The target, a C2 domain-containing protein from Mesangiospermae (possibly one domain of it): MSIQGQILEVRVTGCRKLRDTEFFTRQDPYVCIDYATNKFRTRTCTDGGRNPTFDEKFHIPLIEGLRELTVTVWNSNTLTHDDFIGNGRVQLHKVLTRGYDDASWPLQTRHMR

The starting design, a 93-residue minibinder: NRNQADGESVRIIGRMLPVTPILRIAVFLFFEAMEKASRLKDAEENRQFTNDLFNELMQEIEEDPEKEDEISEKYIKKFGKLIAELEEKIRRQ

Co-folded model of the target and the binder:
Amino acid sequence: MSIQGQILEVRVTGCRKLRDTEFFTRQDPYVCIDYATNKFRTRTCTDGGRNPTFDEKFHIPLIEGLRELTVTVWNSNTLTHDDFIGNGRVQLHKVLTRGYDDASWPLQTRHMR
Amino acid sequence: NRNQADGESVRIIGRMLPVTPILRIAVFLFFEAMEKASRLKDAEENRQFTNDLFNELMQEIEEDPEKEDEISEKYIKKFGKLIAELEEKIRRQ
């Protein structure tokens, strides 16, 4: 069955056990989602530290044959480049077959791709 | 290494949304606008604008689901204007 034109609702609830990019202050994480050329970003969780919460929803128009999205977590900085915290790949198999999925996905601390 | 993700994680809740035929047309036009935006020198900015417009559509539907088709028709017109603007930009570059 074709998934082209279907819409996936993605709720980014939060992160756990993020590496810490700041020594004296709590870091300010945000999450980016990439699906083909579609890009989404949460608000920054100011002082979110290692276990930020976002609870933000995005609506992603699905593309036939692309059953994976990429998430990247950054620490937001005001005066310097944002710090990379980690990235991961979210598999869409379960949500596509069951209509729903609530899962945690591992993040890698080095850049993938 | 298979276990590099032992510490850090992100929690994602995904749900498939039902769509009406009219909303599906809006989704088709969204993909057309994204394709046009990707052909510009400032592609990332134009893709972001197109994504933002789609997000507005879905937010309006979420706030008033009984008007999904009416809202979708409104955004079909907005995407049509956007596509025309993107095509003009492509011609001028």

The site had two parts. Binder residues 9 to 16 formed a strand that paired with the target's backbone on both sides, along E9 to R16 and G99 to W105. Beside it, the binder's first two helices covered a patch around target I7, H59 and P61. All structures and outcomes here were computed, and none was measured in the laboratory.

## Round 1: R15S/F54R

Per the model, R15S/F54R probably impaired recognition of the target severely. In the binder strand, serine kept the backbone pairing with target E9 but lost the salt bridge to it. In the second helix, F54 had rested against target I7, H59 and P61, whereas arginine hydrogen-bonded to H59 and the K57 backbone. Polar bonds apparently compensated poorly for nonpolar packing, although the pair did not isolate either replacement.

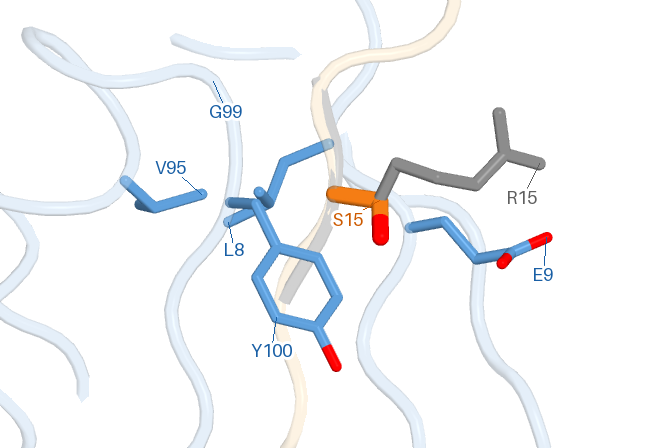
R15S near target L8, E9 and Y100, with the old side chain gray, the new one orange and target residues blue. Only one of the repeated predictions is pictured each time, with dashes for its possible hydrogen bonds; the text goes by what most predictions agree on, which may be fewer bonds.

## Round 2: S38L/F54Y

S38L/F54Y probably left the binder holding the target less tightly in the model. Leucine gave position 38, in the first helix, a new contact with target T37. Tyrosine stayed against target H59 and P61 and bonded to the H59 backbone, but lost I7, which may explain the decline.

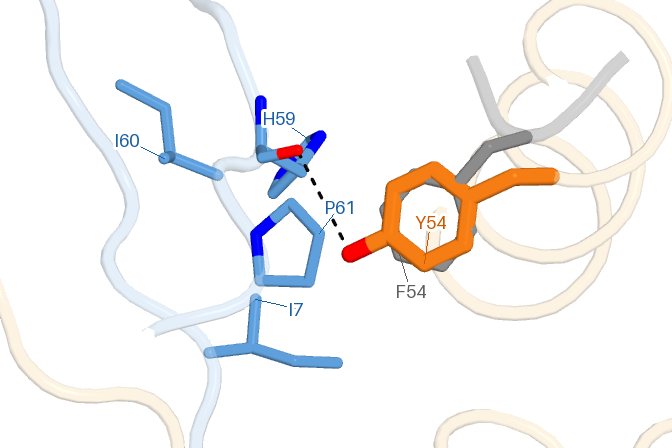
F54Y beside target I7, H59, I60 and P61.

## Round 3: S9E/E44R

Variant S9E/E44R matched the current lead, still the starting design, in predicted affinity. The strand's new glutamate formed a salt bridge with target R16 and touched S104, while helix position 44 made no lasting contact before or after. Contacts lost with target T13 and T37 may have offset any benefit.

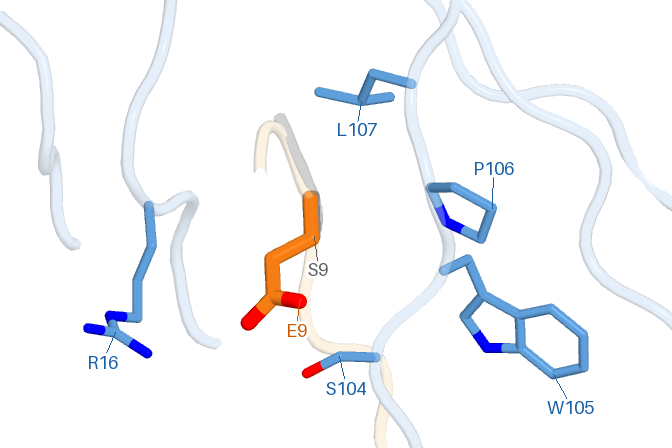
S9E beside target R16, S104 and W105.

## Round 4: F54Y

According to the model, F54Y alone probably impaired recognition greatly. Tyrosine touched and hydrogen-bonded to target H59 but gave up I7 and P61, suggesting that a hydroxyl fitted this largely nonpolar patch badly. The milder decline in round 2 hinted that S38L had softened the damage.

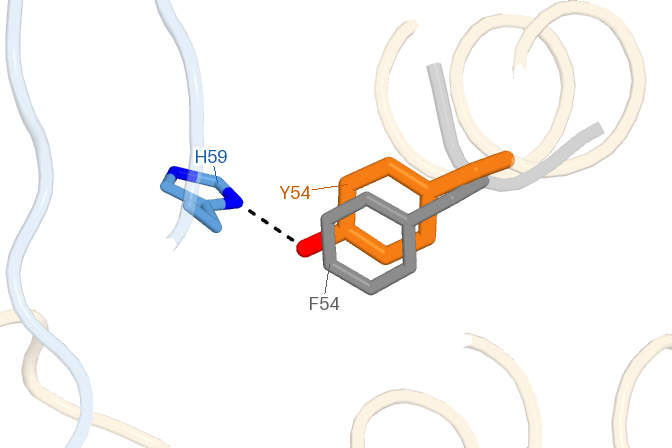
F54Y beside target H59, with the old binder laid onto the new pose.

## Round 5: R11K

With R11K, modelled binding was probably just as tight. Lysine preserved the strand's backbone bonds to target T13 and G14 and the salt bridge to D102, so either positive side chain seemed to serve. The current lead was retained.

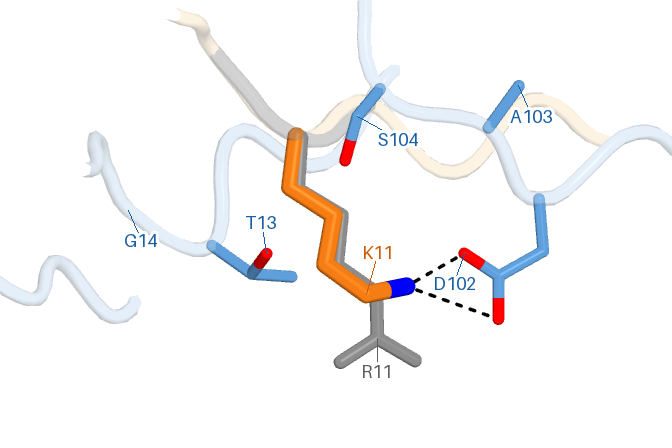
R11K beside target T13, G14 and D102.

## Round 6: V19W/F54Y

Variant V19W/F54Y showed a large loss of predicted affinity. Binder V19, in the loop after the strand, had leaned on target I7, but the bulkier tryptophan only grazed G5. Tyrosine retained only target H59, and binder L23 also left I7. Because F54Y alone was already very costly, the tryptophan's share could not be judged.

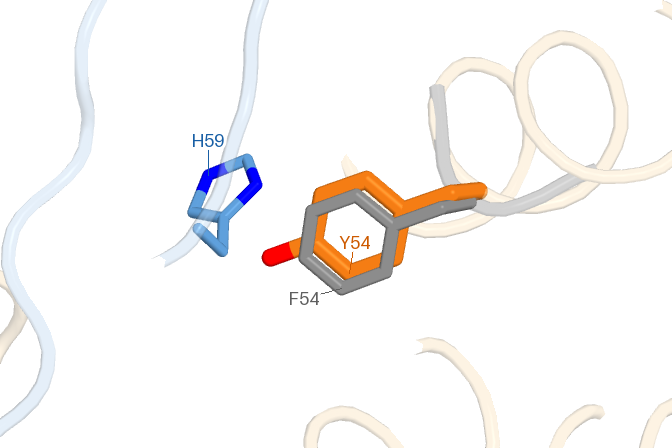
F54Y beside target H59, with the old binder superimposed on the new pose.

## Round 7: L17A/F54V

Per the model, L17A/F54V probably weakened recognition sharply. Alanine, just past the strand, kept the backbone bond and packing with target I7 but no longer reached E9. Valine at position 54 merely brushed target P61. Nonpolar character without sufficient reach seemed inadequate, though either truncation could have contributed.

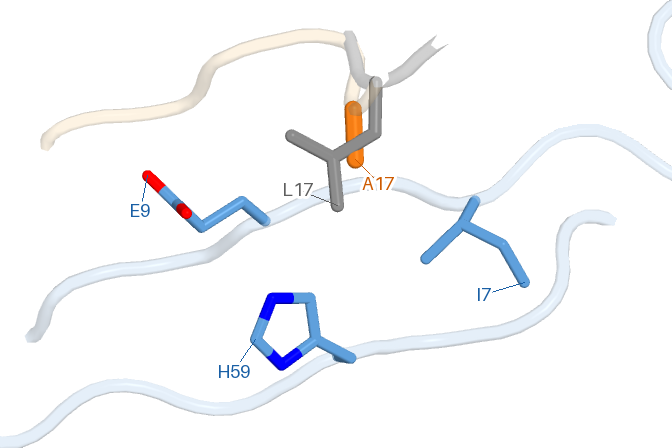
L17A beside target I7, E9 and H59.

## Round 8: R15T

R15T probably left computed binding about as tight as before. Threonine maintained the backbone pairing with target E9 without arginine's salt bridge. That bridge therefore appeared dispensable, which pointed to F54R as the likelier source of the loss in round 1.

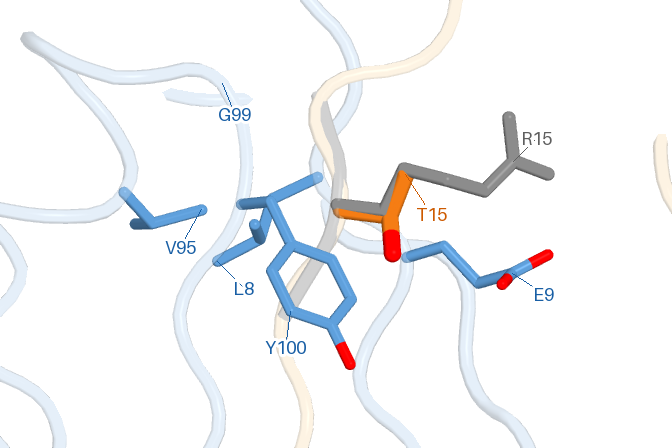
R15T beside target L8, E9 and Y100.

## Round 9: L23Y

Variant L23Y suffered a steep fall in predicted affinity. Leucine in the first helix had lain against target I7, whereas tyrosine found no stable partner. Binder V19, V27 and F30 also lost their respective contacts with target I7, G5 and P61. Although binder F31 gained contacts, the large ring seemed to have displaced the helix.

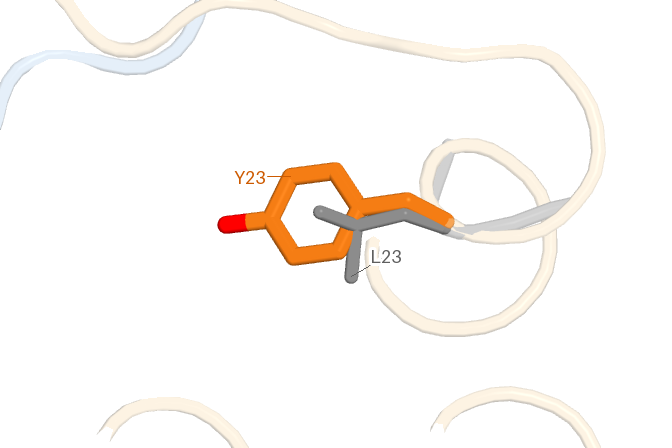
L23Y with the old binder laid onto the new pose and no target residue near enough to draw.

## Round 10: G14W/R24S

In the model, G14W/R24S probably impaired recognition severely. Glycine had contributed only backbone pairing with target D101. Tryptophan kept this and reached among nonpolar target residues including L8, V10, L69 and V90, while serine in the first helix bonded to the target G5 backbone. However, binder I12, I13 and M16 each lost some packing. The ring may have crowded its strand neighbors, but its effect was not separated from that of R24S.

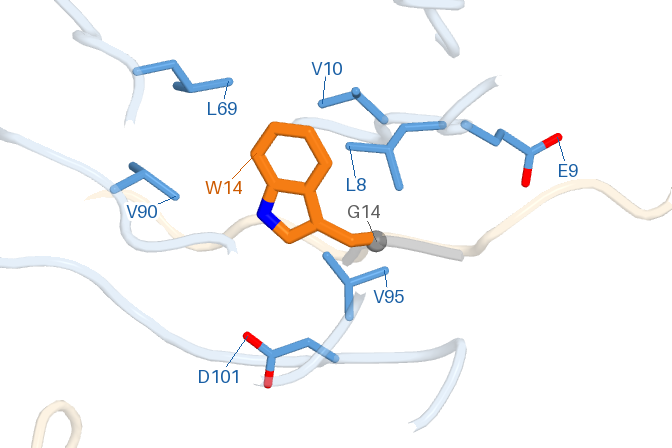
G14W among target L8, V10, L69, V90, V95 and D101.

## Round 11: V10S/Q48M

V10S/Q48M probably left the modelled binder attached just as tightly. Serine retained the strand's backbone bond to target W105 and its contact with L107, losing C15. Helix position 48 had no persistent contact in either form. Backbone pairing seemed to matter more at position 10 than valine's full bulk.

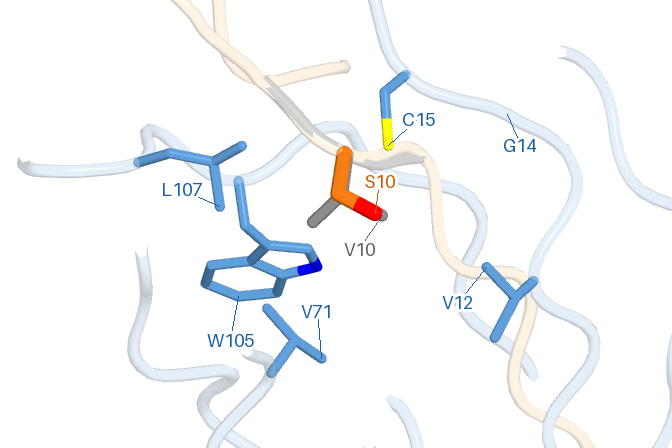
V10S beside target C15, W105 and L107.

## Round 12: F31M/G80K

Variant F31M/G80K gained predicted affinity and became the current lead. Methionine in the first helix kept phenylalanine's contacts with target P61 and I63 and added Q4, while binder R24 formed bonds to the backbone of target S2 and Q4. Position 80, in the third helix, stayed out of contact. A flexible nonpolar chain may have suited this edge better than a rigid ring, but neither replacement was tested alone.

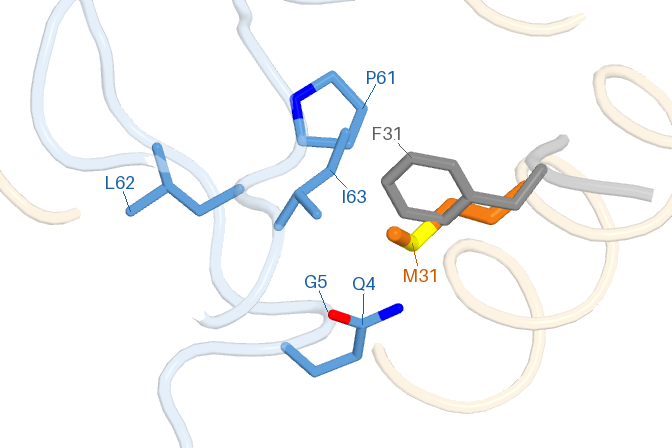
F31M beside target Q4, P61 and I63.

## Round 13: N55Q

Per the model, N55Q probably enhanced recognition, and it joined F31M/G80K in the current lead. Asparagine in the second helix had made no lasting contact. Glutamine, longer by a methylene, lay against target H59 and hydrogen-bonded to its backbone. Binder N51 and F54 also gained packing on target F40 and I7, respectively, although R24 lost its recent bonds. The extra reach plausibly let the amide engage without disturbing the nearby phenylalanine.

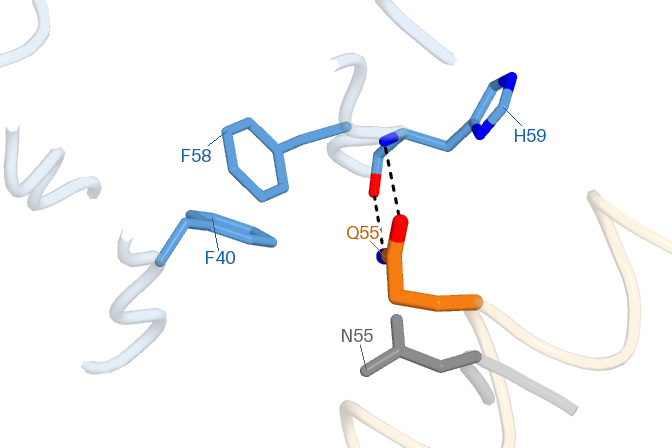
N55Q beside target F40, F58 and H59.

## Round 14: V10Y/I12K

V10Y/I12K probably left the binder less tightly bound in the model and was dropped. Both strand positions kept their backbone bonds. Tyrosine exchanged target C15 for V71, V90 and W105. Lysine lost isoleucine's contact with target V12 and formed a salt bridge with D101, while lying against target V10, V90 and W105. Placing a charge in such nonpolar surroundings may have been costly, as may tyrosine's bulk.

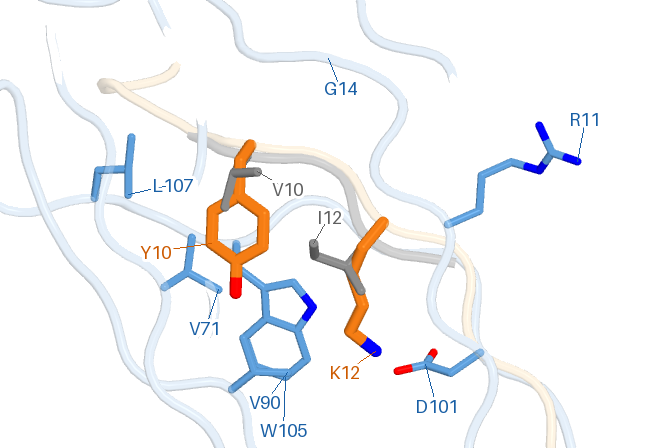
V10Y/I12K among target V71, V90, D101, W105 and L107.

## Round 15: Q48Y

Variant Q48Y lost predicted affinity. Glutamine in the second helix had only skimmed target K39, and tyrosine made no stable contact. The contacts did not explain this result.

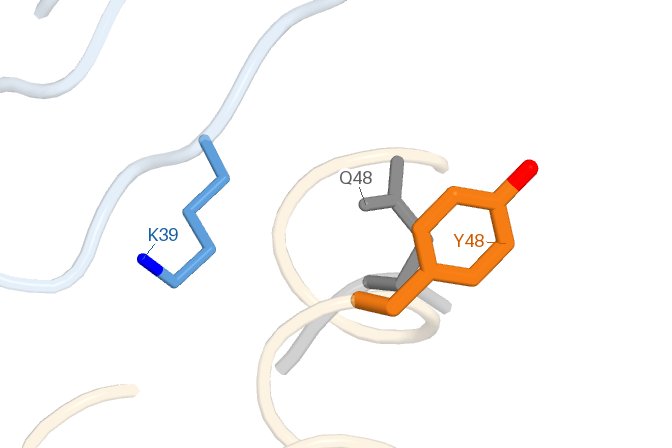
Q48Y near target K39.

## Round 16: R11E/L23I

According to the model, R11E/L23I probably left recognition intact, and the current lead stood. Glutamate kept the strand pairing and lay against target G14, R16 and S104. It lost the salt bridge to target D102, but binder R2 formed one instead, perhaps compensating. Isoleucine at position 23 only lightly touched target I7, so a similarly sized side chain seemed tolerable where tyrosine had not been.

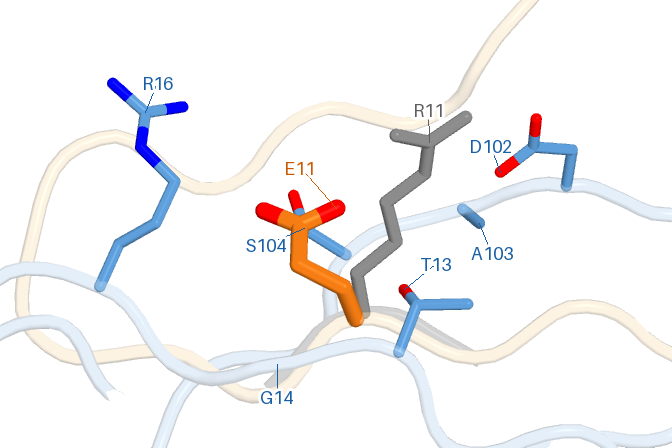
R11E beside target G14, R16, D102 and S104.

## Round 17: E8L

With E8L, computed binding was probably equally tight. In the loop before the strand, leucine gave up glutamate's contacts with target K17 and R19 but kept L18, L107 and T109. The backbone bond to target L107 survived, which may explain why the side chain mattered little.

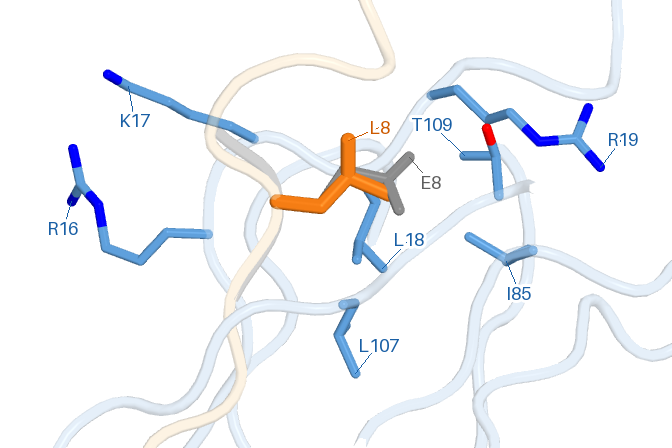
E8L beside target K17, L18, R19, L107 and T109.

## Round 18: M34Y

Variant M34Y showed a loss of predicted affinity. Methionine in the first helix had scarcely reached target T37 and N38, whereas tyrosine pressed against both and hydrogen-bonded to them. These added contacts did not account for the decline, although hydrogen bonds at an exposed edge often gain little over bonds to water.

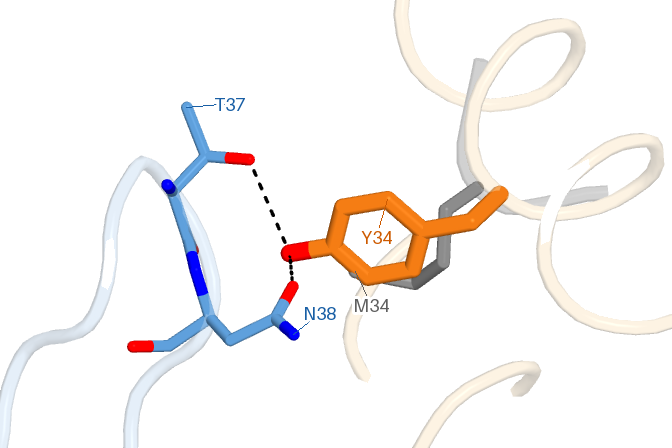
M34Y beside target T37 and N38.

## Round 19: S9D/M16L

Per the model, S9D/M16L probably left recognition unchanged, and it was not carried forward. Aspartate added a salt bridge to target R16, as glutamate had in round 3, again without evident benefit. At the strand's end, leucine kept target L8, V95, L96 and G99 but lost methionine's contacts with Q6 and L62. The pocket seemed to accept either nonpolar residue, unless opposing effects of the pair cancelled.

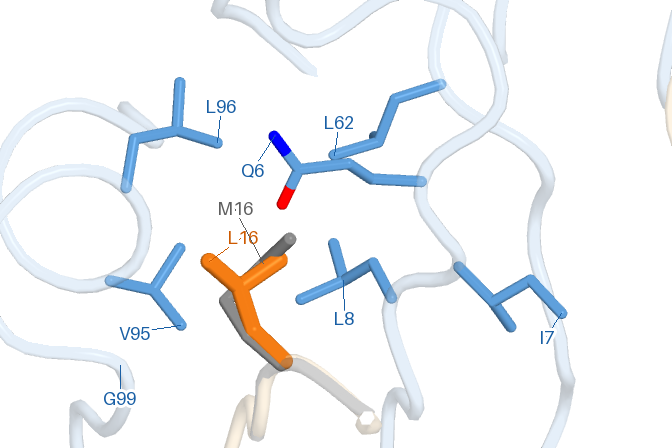
M16L among target Q6, L8, L62, V95, L96 and G99.

## The resulting design

The best design carried F31M/N55Q/G80K and was predicted to bind far better than the starting design.

Its sequence: NRNQADGESVRIIGRMLPVTPILRIAVFLFMEAMEKASRLKDAEENRQFTNDLFQELMQEIEEDPEKEDEISEKYIKKFKKLIAELEEKIRRQ

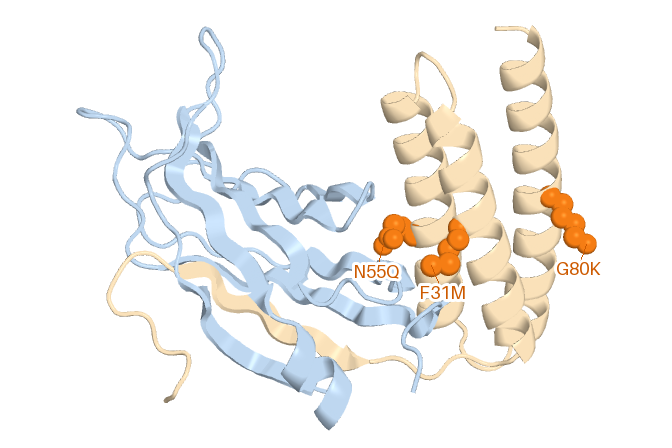
The whole final complex, with the target pale blue, the binder pale orange and the side chains of F31M/N55Q/G80K as orange spheres.

The predictions favored a binder that combined a strand paired on both sides with close nonpolar packing over target I7, H59 and P61. Along and just before the strand, binder positions 8, 9, 11 and 15 tolerated changes in charge while their backbone bonds held, and added salt bridges brought no evident gain. The best design kept a small residue at 10, nonpolar residues at 12 and 16, and glycine at 14. Variants with large rings at 10 or 14, or lysine at 12, fared worse, although each carried a second replacement.

Over the target's I7 patch, the predictions favored phenylalanine at binder position 54, supported by aliphatic residues at 17, 19 and 23. They also favored glutamine at 55, long enough to reach the target H59 backbone, and methionine at 31 together with lysine at 80. They disfavored tyrosine at 23, 34, 48 and 54, and every variant that replaced F54 was predicted to bind more weakly, even when it gained hydrogen bonds.